Side-chain changes in an antibody Fv modelled against ABC-three component system middle component 2

Target sequence (bacterial, possibly a single domain): MNNNGLFNSLFEMELRTLLLLSVDVKNPYAIERIVALDFISCYAADFSLPHGNLHGENNYKYGEISNRRLLVQQAVKALVLKGLVNVVIGRGYLFSISEQGKMFIKKLENTYAKDYKTIAKAAVKKYRKDSDEEVLALIQYFSLKSLKG

Starting Fv: VH: DVQLQESGPSLVKPSQTLSLTCSVTGDSITNKLWSWIRKFPGNRLEYMGYVAVGDYILYNPSLKSRISITRDTSKNQYYLDLNSVTTEDTATYYCANSRVAYWGQGTLVTVSA VL: DIVLTQSPATLSVTPGNSVSLSCRASQSILDFLHWYQQKSHESPRLLIKFETELESGIPSRFSGSGSGTDFTLSINSVETEDFGMYFCQQVITSLVTFGGGTKLEIK

Predicted structure:
């Protein structure tokens, strides 16, 4: 199905979102945090995390953040309808993996899913104490820096 | 394409158990969520509950211990049992995939002495 | 529980005119709202997902909008095939809920 050039289909975003939520089951996430941590996990080397960039080197990756947000929203909605993600009401609407989602994830054995999950664990740990706004600001900062050269 | 078909009795006496089957074709029920909904006379819709992967269930609290939703993945079917029915349970019963994206044709069940 | 209140209960319209149907949620549901049409002796038919997403095969005269608590289904130039019941549904909680419906009938 997939190689490094085709990682942003709706199905693939559903999979990555579910994997990301599976590494931090105690903390529901807002859409913005899912978007940010997914981006960081896909381009881990840019953020001084272990592993290379899963999606390769892409000098325009920071310009894609708005399209990524839309795709994450669509993915989260599909996952909620499938019962794999729950909505949690707090400061706004937050999302967490459901018990059904955890059972679904246990069936995933492919190399990409294992690599993504490993990287996502590192990203979650690194930014655990940062607010959603702080993590997004970091991505925006690197986006502006890459455009200015 | 996924098709859903309800089957079961059209007439049930008060105090008995209403039992319905949803037969699913065109997809496996194993890793997805499968719902029961009913429509009362007067057009009020009520979500009854679901069964999902791992046999996880959610029931409408209004139906509490009266409802049971189960599945048999080997037959690609899932089931509704509603205990201790009254005339107020007269409705058209629908099976649906997910949290109500696609509906079966519906089956009218009348509860009457 | 999230309560959806649909209004009006009945809406009479002459074919060719445009109408708007209202659904109000008791709390914000973001855009997690679906619209269904149900004609006599038929199953509900999904028209619009997630407030604005027109389902495949649904005529473009149908559209949706909303503000998180107040949602509108609009039908431009109503056709005779559009008469029937319309329901809104919230899908943000595990226990989904439906509005009471609006009957669209010929004037």

The site comprised helical residues K77, A78, V80, L81, K82, E99, Q100, M103, F104 and K107, strand residues V87, I89, Y93 and F95, and loop residue G83. Target residues carry no prefix; H: and L: mark the antibody's heavy and light chains, each numbered sequentially. All structures and binding outcomes here came from computation, not experiment. Each candidate was built from and compared with the template, the best design up to that point.

(1) In CDR-H2, Y was changed to F at position H:50 and Y to L at H:56. The former tyrosine hydrogen-bonded to Q100; the latter lay against E99, Q100 and M103. The candidate was predicted to lose much of its affinity. No reliable pose emerged, perhaps because a hydroxyl and a broad ring were both removed.

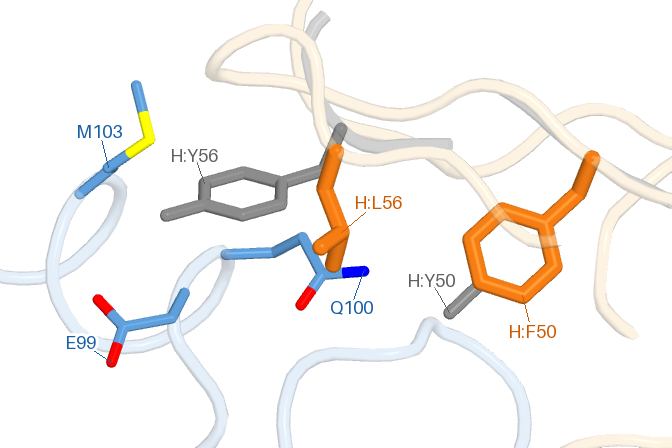
H:Y50F and H:Y56L overlaid on the template pose near E99, Q100 and M103, with old side chains gray, new ones orange and target residues blue. Throughout, dashed lines are the polar contacts of just the one model drawn; some don't hold up in repeat predictions, and the text doesn't count them.

(2) Y to V at H:50, the Q100 partner, accompanied L to E at L:30, which rested on Y93 from CDR-L1. The modelled effect on binding was strongly unfavorable, and placement was uncertain. Valine cannot make the tyrosine's hydrogen bond, and glutamate may suit an aromatic neighbor poorly.

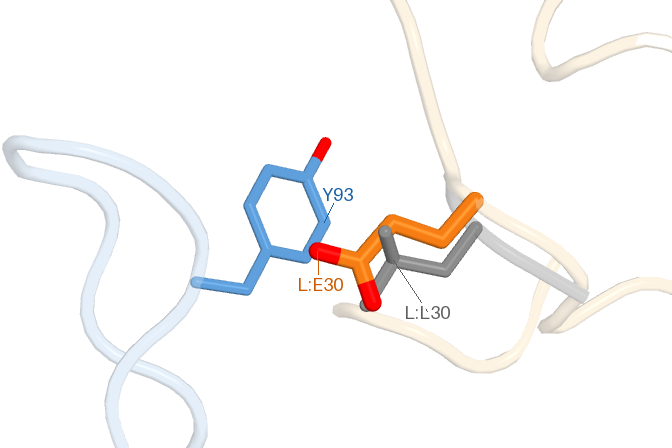
L:L30E near Y93, overlaid on the template pose.

(3) S to G at L:28 and L to G at L:30 altered residues that met Y93 through a backbone hydrogen bond and side-chain packing, respectively. Predicted affinity went up, and this became the template. L:G28 only grazed I89 and Y93, while the L:G30 backbone now hydrogen-bonded to Y93. Glycine's flexibility may have let the loop settle differently.

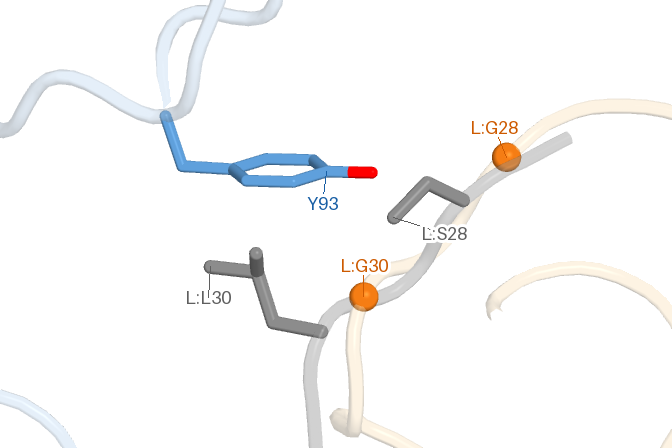
L:L30G and L:S28G beside Y93.

(4) I to V at L:29, which brushed Y93, was paired with F to G at L:50, a CDR-L2 residue covering K77 and L81. The candidate was expected to bind far more weakly and could not be placed reliably. Deleting the ring plausibly left a hydrophobic surface uncovered.

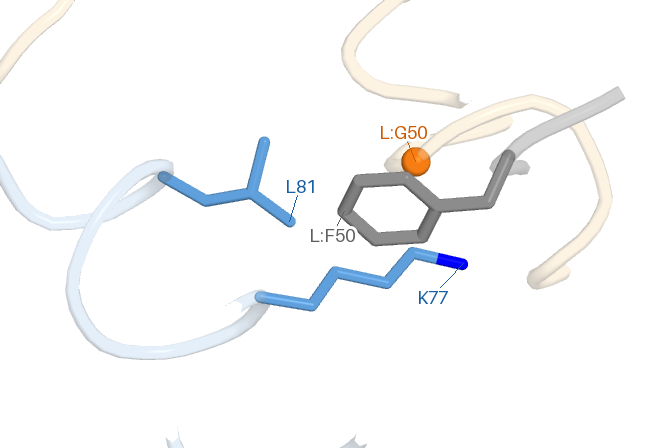
L:F50G with K77 and L81.

(5) N to V at H:31 came with R to Y at H:99. The CDR-H1 asparagine contacted F104 and hydrogen-bonded to K107; the CDR-H3 arginine hydrogen-bonded to the V80 backbone. The pair proved highly unfavorable for predicted binding, leaving the pose unresolved. Valine has no polar group, and tyrosine lacks arginine's flexible reach.

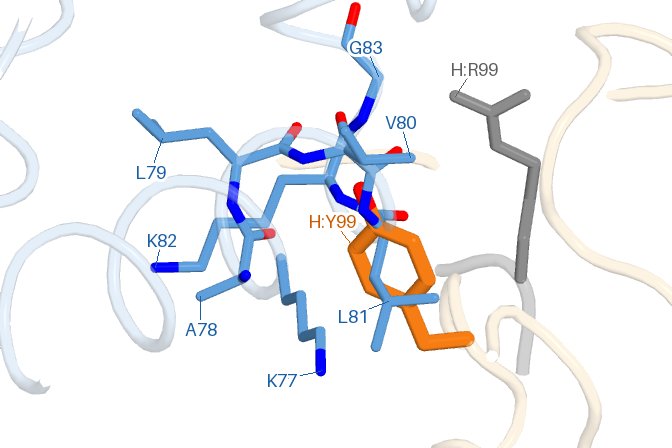
H:R99Y overlaid on the template pose near K77 to G83.

(6) R to Q at H:99, the V80 backbone partner, joined F to M at L:32, whose ring lay among K77, V80, V87 and F95. Predicted affinity fell steeply, with no dependable pose. Glutamine may be too short, and methionine may fill that hydrophobic patch less well.

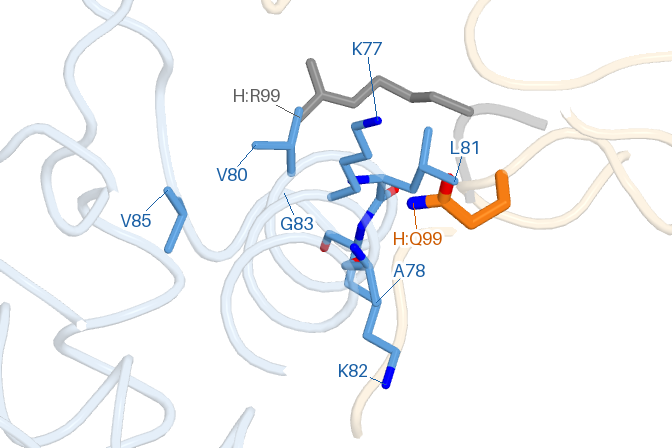
H:R99Q overlaid on the template pose near V80, L81 and K82.

(7) V to I at H:53 and G to D at H:54 altered CDR-H2, where valine contacted Q100 and F104 and glycine skimmed M103. The candidate was predicted to gain affinity and became the template. Isoleucine additionally reached M103 and K107, and aspartate formed a salt bridge with K107. These gains apparently outweighed the loss of H:N31's contacts with F104 and K107 and H:L33's packing against K82.

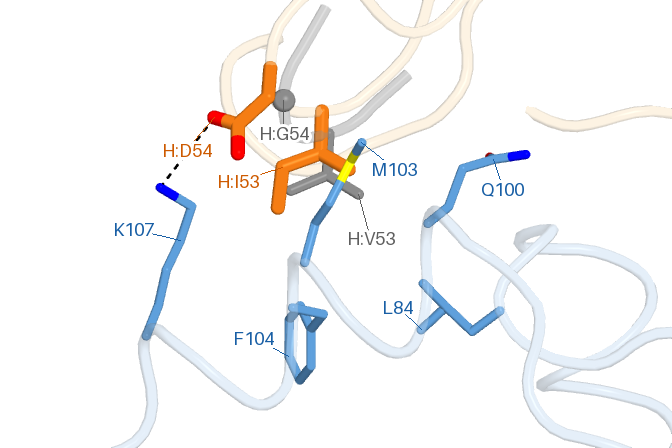
H:V53I and H:G54D with Q100, M103, F104 and K107.

(8) S to G at H:98 was combined with G to S at L:28; the old residues lightly touched L81 and Y93, respectively. The computed effect on binding was markedly unfavorable. L:S28 hydrogen-bonded to Y93, H:G98 still grazed L81, and L:E53 gained a salt bridge with K77, while L:F32 stopped packing against that lysine. These contacts did not readily explain so large a drop.

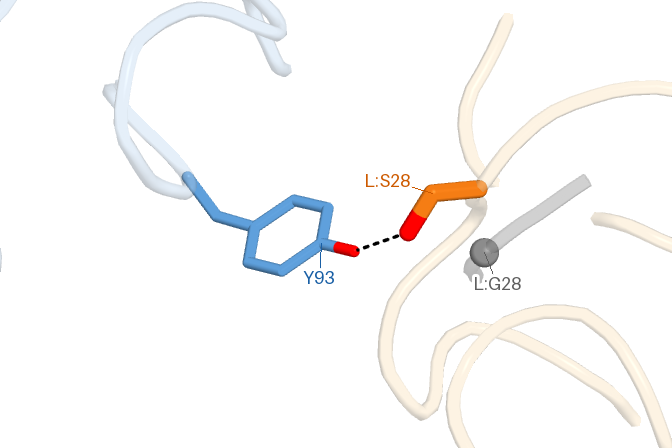
L:G28S beside Y93.

(9) N to Y at H:31, by then only brushing K107, accompanied I to Q at H:53, which lay against Q100, M103, F104 and K107. Predicted affinity dropped sharply. Tyrosine found no stable contact, and glutamine only skimmed M103, F104 and K107, although H:L33 regained K82. A polar amide probably suited this largely nonpolar surface poorly.

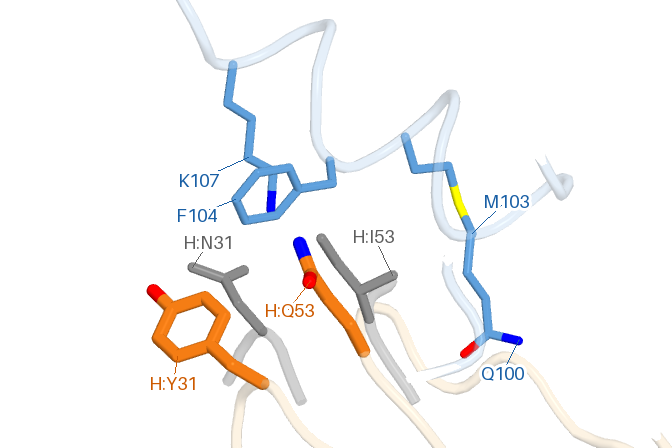
H:I53Q and H:N31Y with Q100, M103, F104 and K107.

(10) L to A at H:33, marginally in contact with L81, K82, G83 and Q100, was paired with G to A at L:28, near Y93. The candidate was predicted to lose substantial affinity and had no trustworthy pose. Such light contacts explained little; altered loop shape was a possibility.

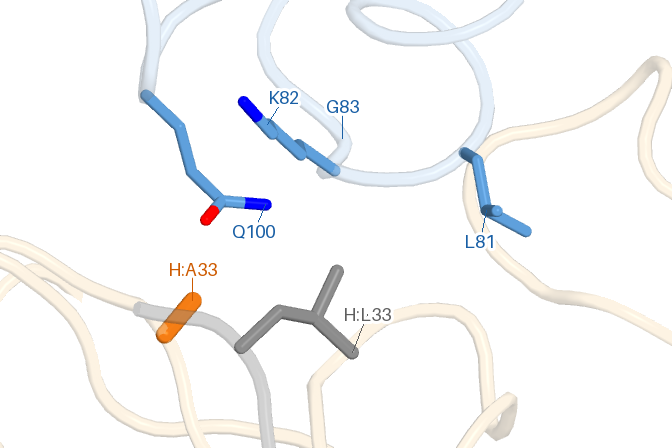
H:L33A with L81, K82, G83 and Q100.

(11) A to I at H:52, which sat against Q100, came with D to F at H:54, the salt-bridge partner of K107. Modelling rated the pair very unfavorable for binding and could not settle on a pose. The charge pairing was necessarily lost, and isoleucine may have crowded Q100.

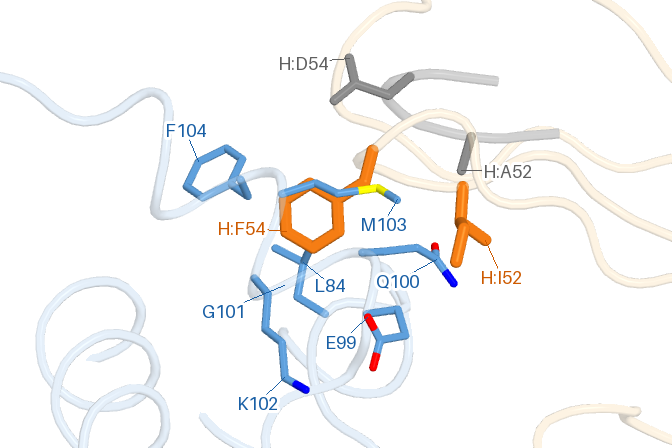
H:D54F and H:A52I overlaid on the template pose near Q100, M103 and F104.

(12) L to Y at H:33, bordering L81 to G83 and Q100, joined Y to Q at H:50, which packed against and hydrogen-bonded to Q100. Predicted affinity went far down, and placement was unreliable. Every candidate replacing H:Y50 had fared badly, suggesting that ring and hydroxyl both mattered, although each carried a second change.

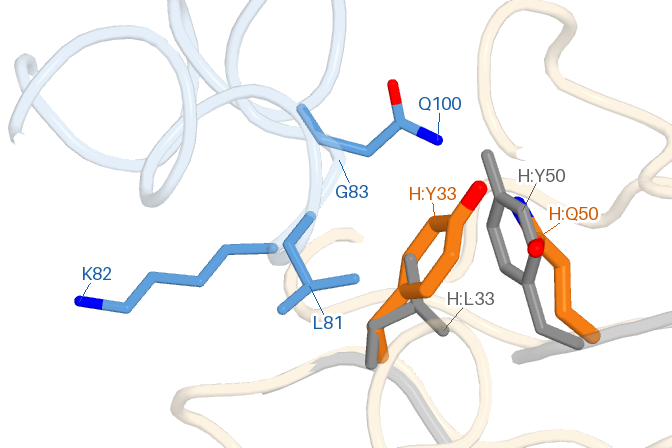
H:L33Y and H:Y50Q with L81, K82, G83 and Q100.

(13) A to L at H:101, a CDR-H3 residue without stable target contact, accompanied V to F at L:91, which met L81 from CDR-L3. The candidate was expected to bind more tightly and became the template. Leucine reached L81, and phenylalanine covered V80 and L81. H:S98 also closed against L81, and L:E53 formed a salt bridge with K77. Fuller burial of L81 probably helped.

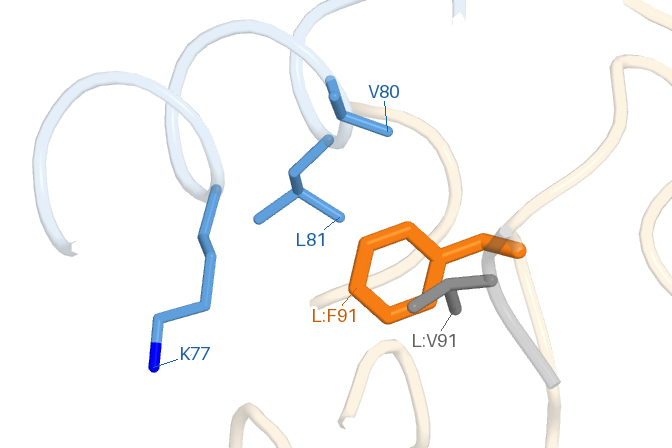
L:V91F with K77, V80 and L81.

(14) I to A at H:53 and Y to D at H:56 replaced residues that together covered E99, Q100, M103, F104 and K107. The predicted effect on binding was severely unfavorable, with no credible pose. Both changes removed packing surface, and aspartate may have repelled E99.

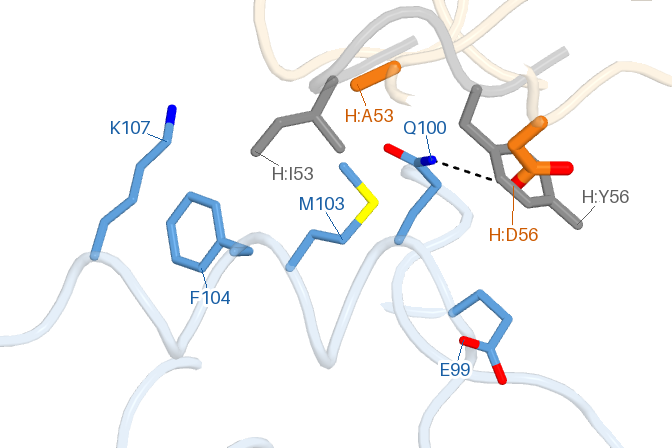
H:I53A and H:Y56D with E99, Q100, M103, F104 and K107.

(15) R to Y at H:99, hydrogen-bonded to the V80 and L81 backbone, was paired with H to V at L:34, which grazed L81. Computed affinity declined greatly, and the pose was indeterminate. Matching losses in candidates 5 and 6, with different accompanying changes, pointed toward the arginine without isolating it.

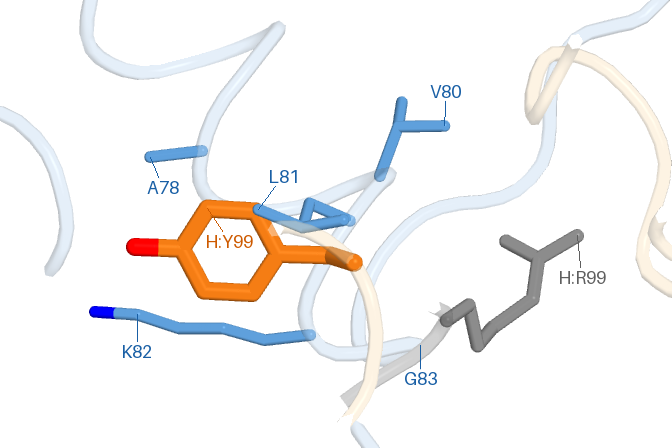
H:R99Y overlaid on the template pose near V80, L81 and K82.

(16) A to S at H:52, against Q100, came with I to D at L:92, which rested on V87, I89 and Y93. The candidate was predicted to lose much affinity and lacked a convincing pose. Burying a charge against these hydrophobic strand residues would probably be costly.

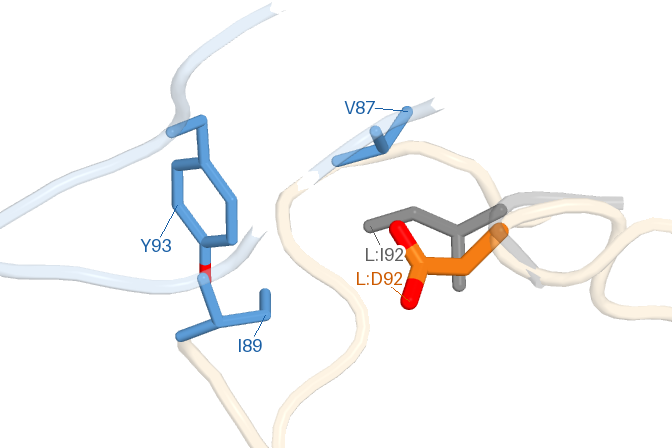
L:I92D with V87, I89 and Y93.

(17) A to L at H:52, beside Q100, joined F to H at L:50, which covered K77 and L81. The changes were strongly unfavorable for modelled binding, leaving placement uncertain. Histidine is more polar than phenylalanine, and H:52 may tolerate neither extra bulk nor polarity, though neither change was tested alone.

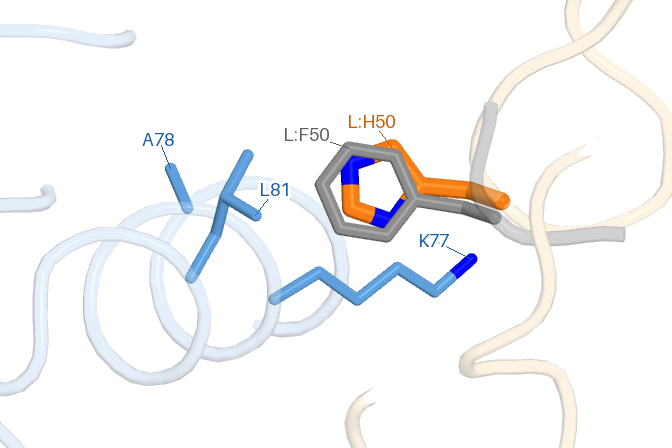
L:F50H with K77, A78 and L81.

Candidate 13, combining the changes of candidates 3, 7 and 13, was best overall, with a confidently modelled interface and far higher predicted affinity than the start.

Final Fv: VH: DVQLQESGPSLVKPSQTLSLTCSVTGDSITNKLWSWIRKFPGNRLEYMGYVAIDDYILYNPSLKSRISITRDTSKNQYYLDLNSVTTEDTATYYCANSRVLYWGQGTLVTVSA VL: DIVLTQSPATLSVTPGNSVSLSCRASQGIGDFLHWYQQKSHESPRLLIKFETELESGIPSRFSGSGSGTDFTLSINSVETEDFGMYFCQQFITSLVTFGGGTKLEIK

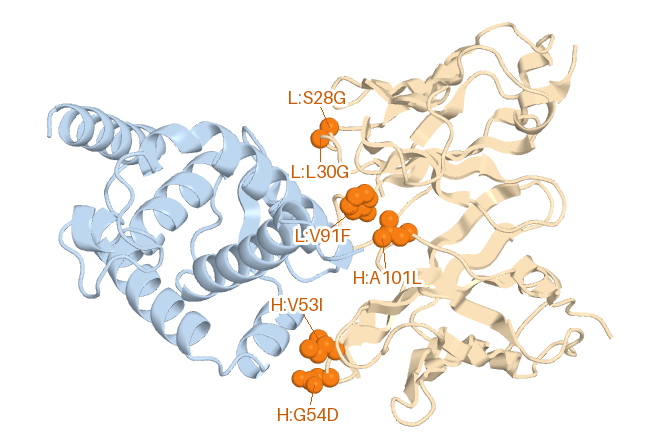
The final complex, with target pale blue, binder pale orange and side chains differing from the start as orange spheres.

Because changes came in pairs, individual preferences remained inferences. The predictions favored hydrophobic cover for V80, L81 and the neighboring strands, supplied by L:F32, L:F50, L:F91, L:I92 and H:L101, with H:R99 bonding to the target backbone. On the helix spanning E99 to K107, they favored tyrosines at H:50 and H:56, a small H:A52 and an aliphatic H:I53. Acidic side chains suited the lysines, H:D54 at K107 and L:D31 and L:E53 at K77, while glycines at L:28 and L:30 suited the loop beside Y93. The predictions argued against stripping interface rings, replacing H:R99, enlarging H:52, or putting polar or charged groups where H:I53, H:Y56 and L:I92 packed.